The surface that this nanobody covers on its target, a DUF4440 domain-containing protein from Nocardia, combines hydrophobic side chains from strands, loops and a helix with a group of charged residues.

Target sequence: MSADEARLLELLDAQTAAWAAGDGVAFAATFTEDADFVSVIGEFVRGRARLAEVMQQGFDGFMKGTRLSSPRETTIRFPAPDVAVLVTNGVCVLRDGANTCRSEDLSIQTRTAVRVNGQWLFTSFQNTRIRSAP

Starting nanobody: QLQLVESGGGLVQPGGSLRLSCEASGFTISGYILGWYRQAPGKQRELVAFIDEYGSTKYADSVKGRFTISRDNAKNTVYLQMNSLRPEDTAIYYCAAAYIDGGGFYQYWGKGTPVTVSS

All structures and outcomes are computational predictions, untested by experiment. Numbering is sequential along each chain and follows no antibody scheme. Each mutant is made from, and compared with, the current lead, initially the starting nanobody.

## Mutant 1

Phe50Ile/Glu53Gln/Ala98Leu ranks far lower. In the starting binder, Phe50 (CDR2) and Ala98 (CDR3) rest against target Phe62, while Glu53 pairs with target Arg95. The mutant cannot be placed reliably, so disruption of these contacts is only an inference.

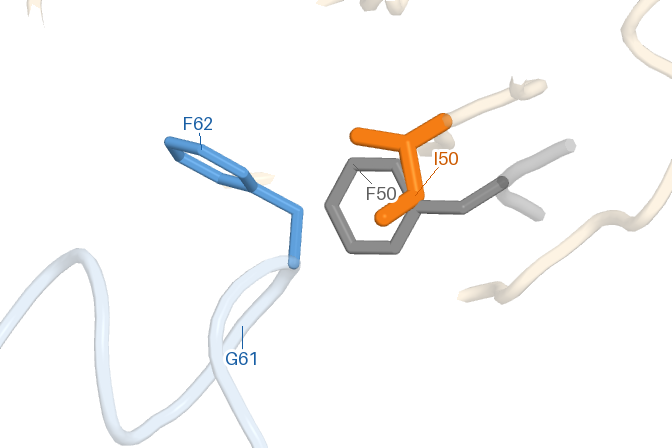
Phe50Ile beside target Gly61 and Phe62, with the old side chain gray, the new one orange and target residues blue. Only one of the repeated predictions is pictured each time, with dashes for its possible hydrogen bonds; the text counts only contacts that most of the models share.

## Mutant 2

With Ala98Lys/Ile100Asp, predicted binding is much weaker. Both original side chains touch target Phe62, and Ile100 also reaches target Met63 and Val93. No dependable pose emerges, plausibly because charges are costly to bury against this hydrophobic patch.

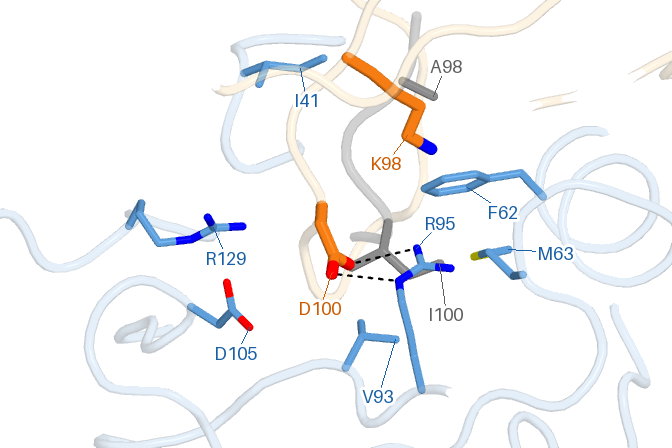
Ala98Lys/Ile100Asp with target Phe62, Met63 and Val93.

## Mutant 3

Ile33Trp/Tyr106Ala ranks higher and becomes the current lead. In CDR1, tryptophan keeps isoleucine's contact with target Phe62 and extends to Thr66 and Arg95. Binder position 106 leaves target Phe62 for Ile41, and the pose shifts, bringing binder Tyr37 and Ala96 against Phe62. Fuller enclosure of that ring may explain the gain, though neither edit is tested alone.

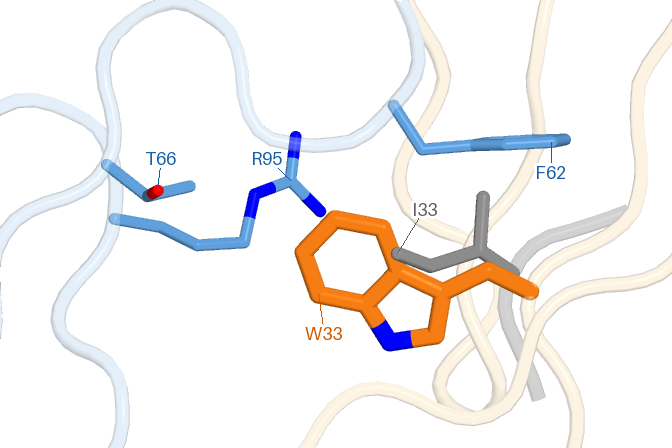
Ile33Trp with target Phe62, Thr66 and Arg95.

## Mutant 4

Tyr32Phe/Lys58Asn/Phe105Pro comes out behind in the prediction. Phe32 gains firmer contact with target Ile41, but Asn58 loses the salt bridge to target Asp96, and Pro105 trades target Gly58 and Phe62 for Val54 and Met55. The lost charge pair and aromatic packing may outweigh the additions.

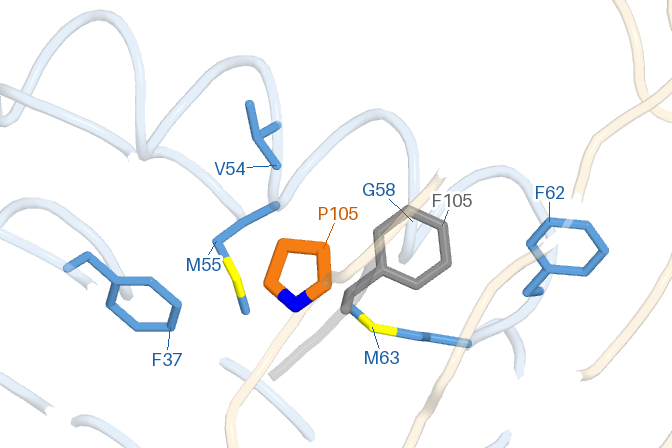
Phe105Pro with target Val54, Met55, Gly58 and Phe62.

## Mutant 5

Predicted binding is sharply reduced for Asp52Arg/Gly102Arg. In the current lead, Asp52 pairs with target Arg95, and the Gly102 backbone hydrogen-bonds to target Gln109. The mutant's placement is uncertain; repulsion at the first site and crowding at the second are both plausible.

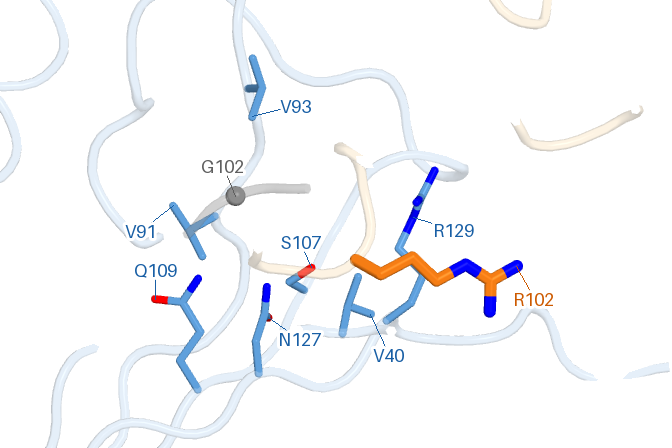
Gly102Arg, laid onto the earlier pose, with target Val91, Gln109 and Arg129.

## Mutant 6

Asp101Leu/Gly103Tyr/Tyr108Arg ranks far worse. Leu101 forfeits a salt bridge to target Arg129 and a hydrogen bond to target Ser107, while Arg108 largely withdraws from target Ile41. Tyr103 fits against target Leu68, Arg111 and Phe125, but these added contacts apparently cannot compensate.

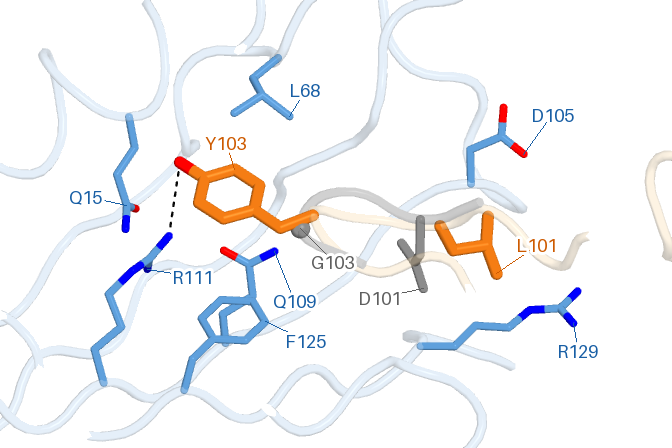
Asp101Leu/Gly103Tyr with target Leu68, Arg111, Phe125 and Arg129.

## Mutant 7

Phe50Ile/Ala96Leu/Ile100Leu ranks lower. All three positions still touch target Phe62, and Leu100 adds target Trp19. Binder Tyr37 exchanges packing against Phe62 for a hydrogen bond to its backbone. These mixed changes do not clearly explain the decline.

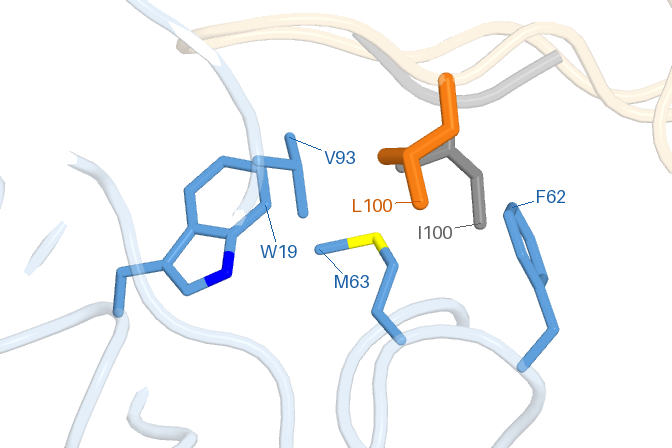
Ile100Leu with target Trp19, Phe62, Met63 and Val93.

## Mutant 8

For Tyr99Gln/Gly102Phe/Gly103Ala, predicted binding is much weaker. Removing Tyr99 sacrifices packing against target Val40 and Ile41 and a hydrogen bond to target Arg129. Phe102 reaches target Trp19 and Leu68 but loses glycine's backbone bond to Gln109, while binder Ala103 only grazes the surface. Either loss could contribute.

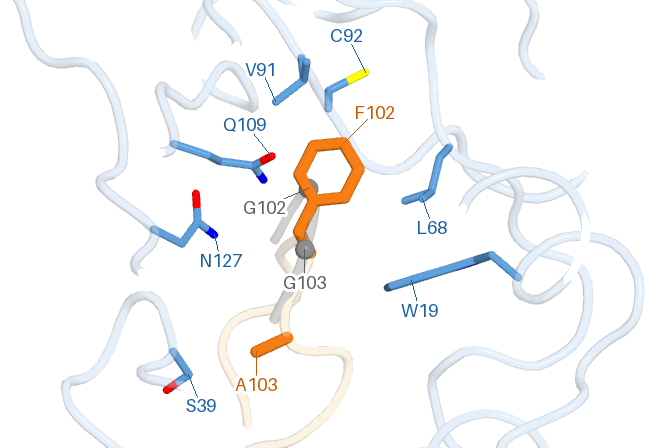
Gly102Phe/Gly103Ala with target Trp19, Leu68 and Gln109.

## Mutant 9

Tyr54Trp/Asp101Glu comes out far behind in the prediction. The current lead's Tyr54 hydrogen-bonds to target Asp105, and its Asp101 engages target Ser107 and Arg129. Such polar contacts may depend on exact side-chain geometry, but the mutant yields no trustworthy pose to confirm this.

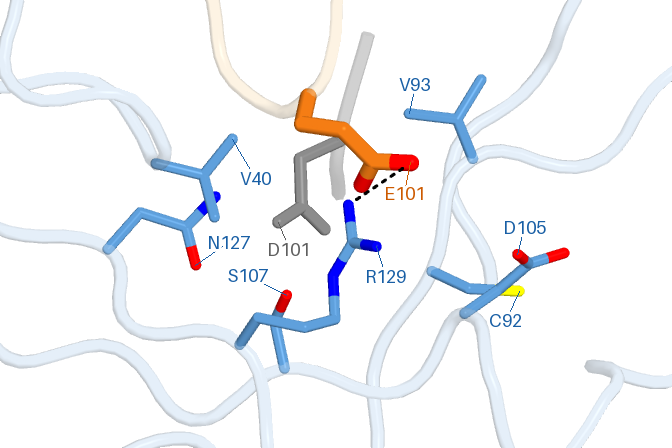
Asp101Glu with target Val40, Ser107 and Arg129.

## Mutant 10

Asp52Tyr/Gly104Asn ranks much lower. Tyrosine removes the charge that pairs with target Arg95, and asparagine puts a polar amide where glycine skims target Trp19 and Phe37. With the binding mode unresolved, either mismatch remains a possible cause.

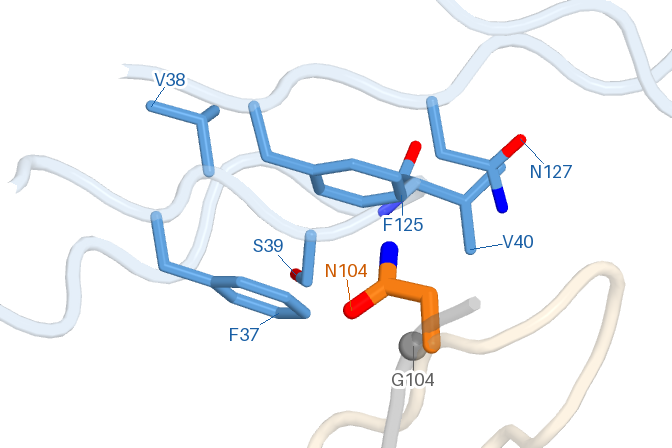
Gly104Asn with target Phe37, Phe125 and Asn127.

## Mutant 11

Predicted binding is reduced with Asp101Ile/Gln107Phe. Ile101 still touches target Val40 but gives up the polar bonds to Ser107 and Arg129. Binder Phe107 keeps target Phe62 and adds Gln57 and Gly58, which seems insufficient to offset the missing carboxylate.

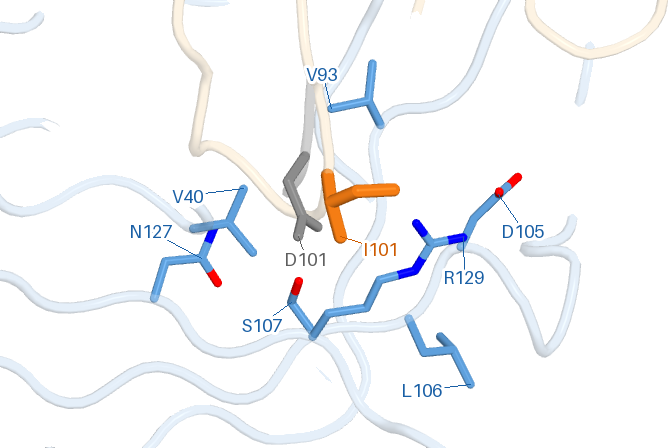
Asp101Ile with target Val40, Ser107 and Arg129.

## Mutant 12

Ser56Tyr/Lys58Glu ranks worse. Tyr56 makes contacts that serine lacks, lying against target Arg95 and hydrogen-bonding to Asp96. Binder Glu58, however, replaces a salt bridge to that same aspartate with a like charge, the likelier source of the penalty.

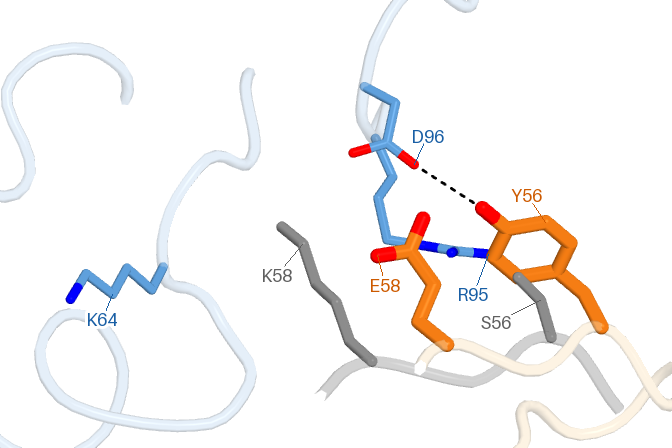
Ser56Tyr/Lys58Glu with target Lys64, Arg95 and Asp96.

## Mutant 13

Phe50Leu/Ile100Leu/Gly102Arg falls far behind in the prediction. It reshapes two side chains that meet target Phe62 and again puts arginine near target Gln109. No reliable complex results; as in mutant 5, crowding at binder position 102 is a possible reason.

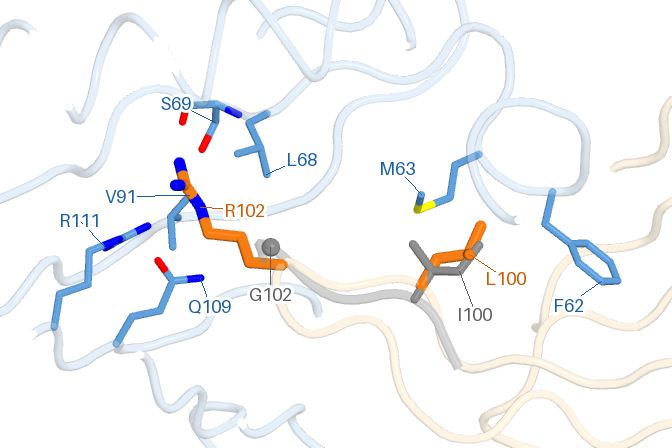
Ile100Leu/Gly102Arg, laid onto the earlier pose, with target Phe62, Met63 and Gln109.

## Mutant 14

With Ala96Trp/Gly102Leu, predicted binding is greatly reduced. Binder Ala96 sits against target Phe62, and Gly102 bonds to target Gln109. The mutant finds no convincing placement, suggesting that one or both sites lack room for the added bulk.

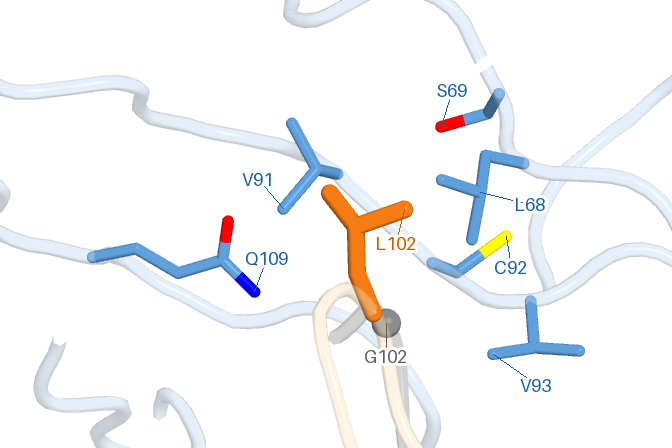
Gly102Leu with target Leu68, Val91 and Gln109.

## Mutant 15

Ile100Lys/Gly102Ser/Gly104Phe comes out ahead in the prediction and becomes the current lead. In a shifted pose, Lys100 leaves isoleucine's hydrophobic partners for a salt bridge with target Asp105, despite nearby Arg129. Binder Ser102 touches target Val40 in place of glycine's bond to Gln109.

Where glycine made only glancing contact, binder Phe104 nestles among target Trp19, Phe37, Val54 and Met55. An aromatic ring probably suits this nonpolar surface better than the asparagine of mutant 10, although the contributions of the three edits cannot be separated.

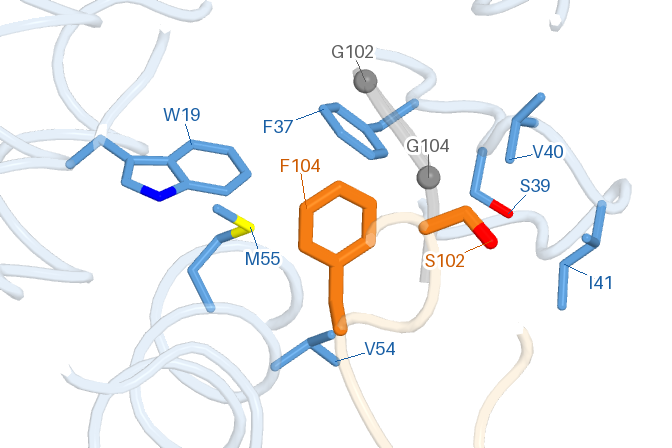
Gly102Ser/Gly104Phe with target Trp19, Phe37, Val40 and Met55, the old binder laid onto the new pose.

## Mutant 16

Predicted binding is improved by Tyr32Phe/Ala106Leu, and both edits are carried forward. The pose shifts again, and Phe32 meets target Ile41 where tyrosine had no lasting contact. Binder position 106 moves from target Phe62 to Glu43, Val45 and Val54, where the valines offer leucine a nonpolar surface. Tyr32Phe also occurs in the lower-ranking mutant 4, so its own value is uncertain.

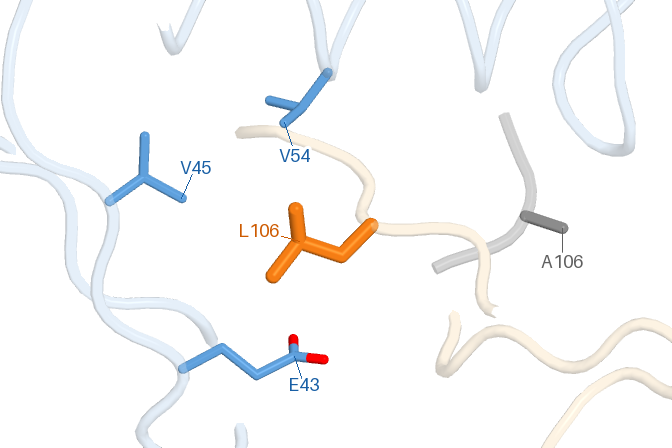
Ala106Leu with target Glu43, Val45 and Val54, the old binder laid onto the new pose.

## Mutant 17

Glu53Thr/Asp101Gly ranks far lower. Thr53 removes a like charge near target Asp105, but Gly101 loses aspartate's hydrogen bonds to target Asn127 and the Val40 backbone. The salt bridge from binder Asp52 to target Arg95 also disappears. These losses probably outweigh any relief from repulsion.

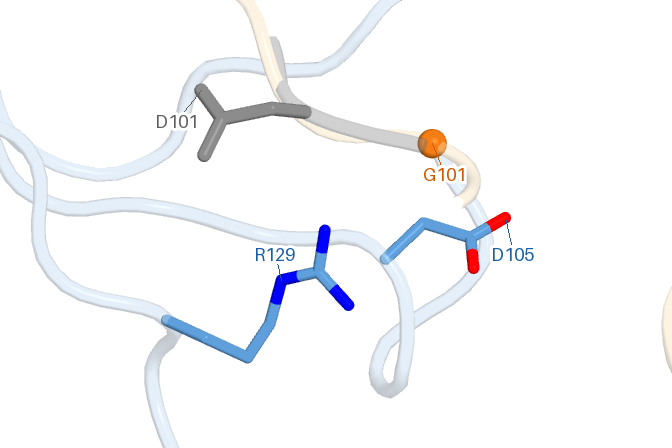
Asp101Gly with target Asp105 and Arg129, the old binder laid onto the new pose.

## Mutant 18

Lys58Asp/Gln107Leu gives much weaker predicted binding. Asp58 cannot keep the salt bridge to target Asp96, and Leu107 moves to target Ile41, abandoning glutamine's hydrogen bond to the Phe62 backbone. Binder Tyr37 loses its bond to that backbone too, suggesting a looser hold on this loop.

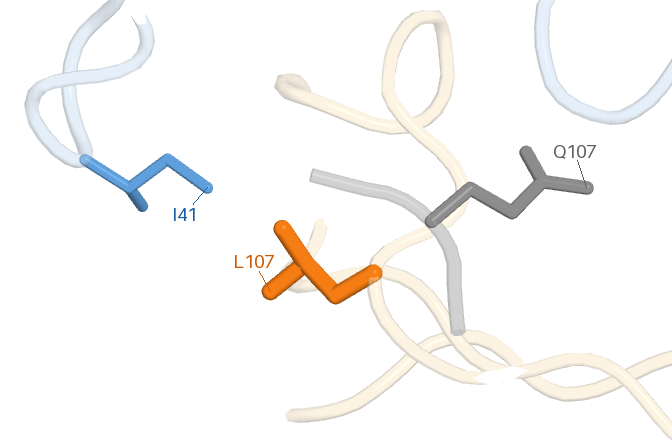
Gln107Leu with target Ile41, the old binder laid onto the new pose.

## The resulting design

The best design is mutant 16, which ranks far higher than the start and carries Tyr32Phe/Ile33Trp/Ile100Lys/Gly102Ser/Gly104Phe/Tyr106Leu.

Final nanobody: QLQLVESGGGLVQPGGSLRLSCEASGFTISGFWLGWYRQAPGKQRELVAFIDEYGSTKYADSVKGRFTISRDNAKNTVYLQMNSLRPEDTAIYYCAAAYKDSGFFLQYWGKGTPVTVSS

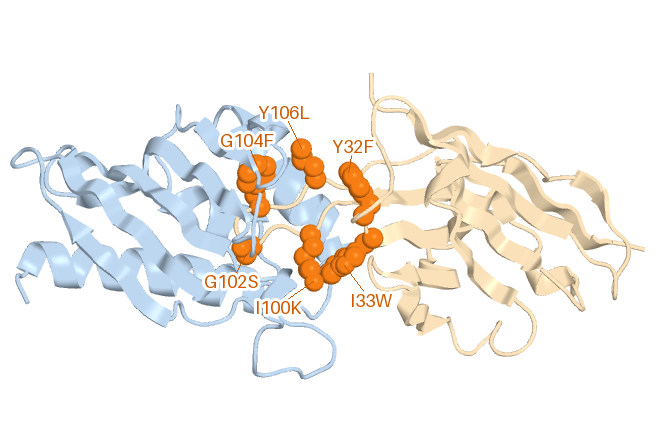
The final complex, with the target pale blue, the binder pale orange and side chains that differ from the start as orange spheres.

Because every mutant combines edits, preferences at single positions are inferred. The predictions favor a binder that surrounds target Phe62 with aromatic Trp33, Tyr37 and Phe50 and small Ala96 and Ala98, while its Gln107 bonds to the target backbone there. They also favor broad hydrophobic coverage: Phe104 against target Phe37 and Met55, Phe105 against target Met63, Leu106 against target Val45 and Val54, and Phe32 and Tyr99 against target Ile41.

Among polar contacts, the favored binder pairs Asp52 with target Arg95, Lys58 with target Asp96, and Tyr54 and Lys100 with target Asp105. It retains Asp101 beside target Asn127 and a small residue, such as serine, at 102 beside target Gln109. The changes to avoid, seen only in lower-ranking mutants, are bulk at binder positions 96, 98 or 102, loss of the ring at 50, removal or reversal of charge at 52 or 58, and replacement of Asp101, even by glutamate.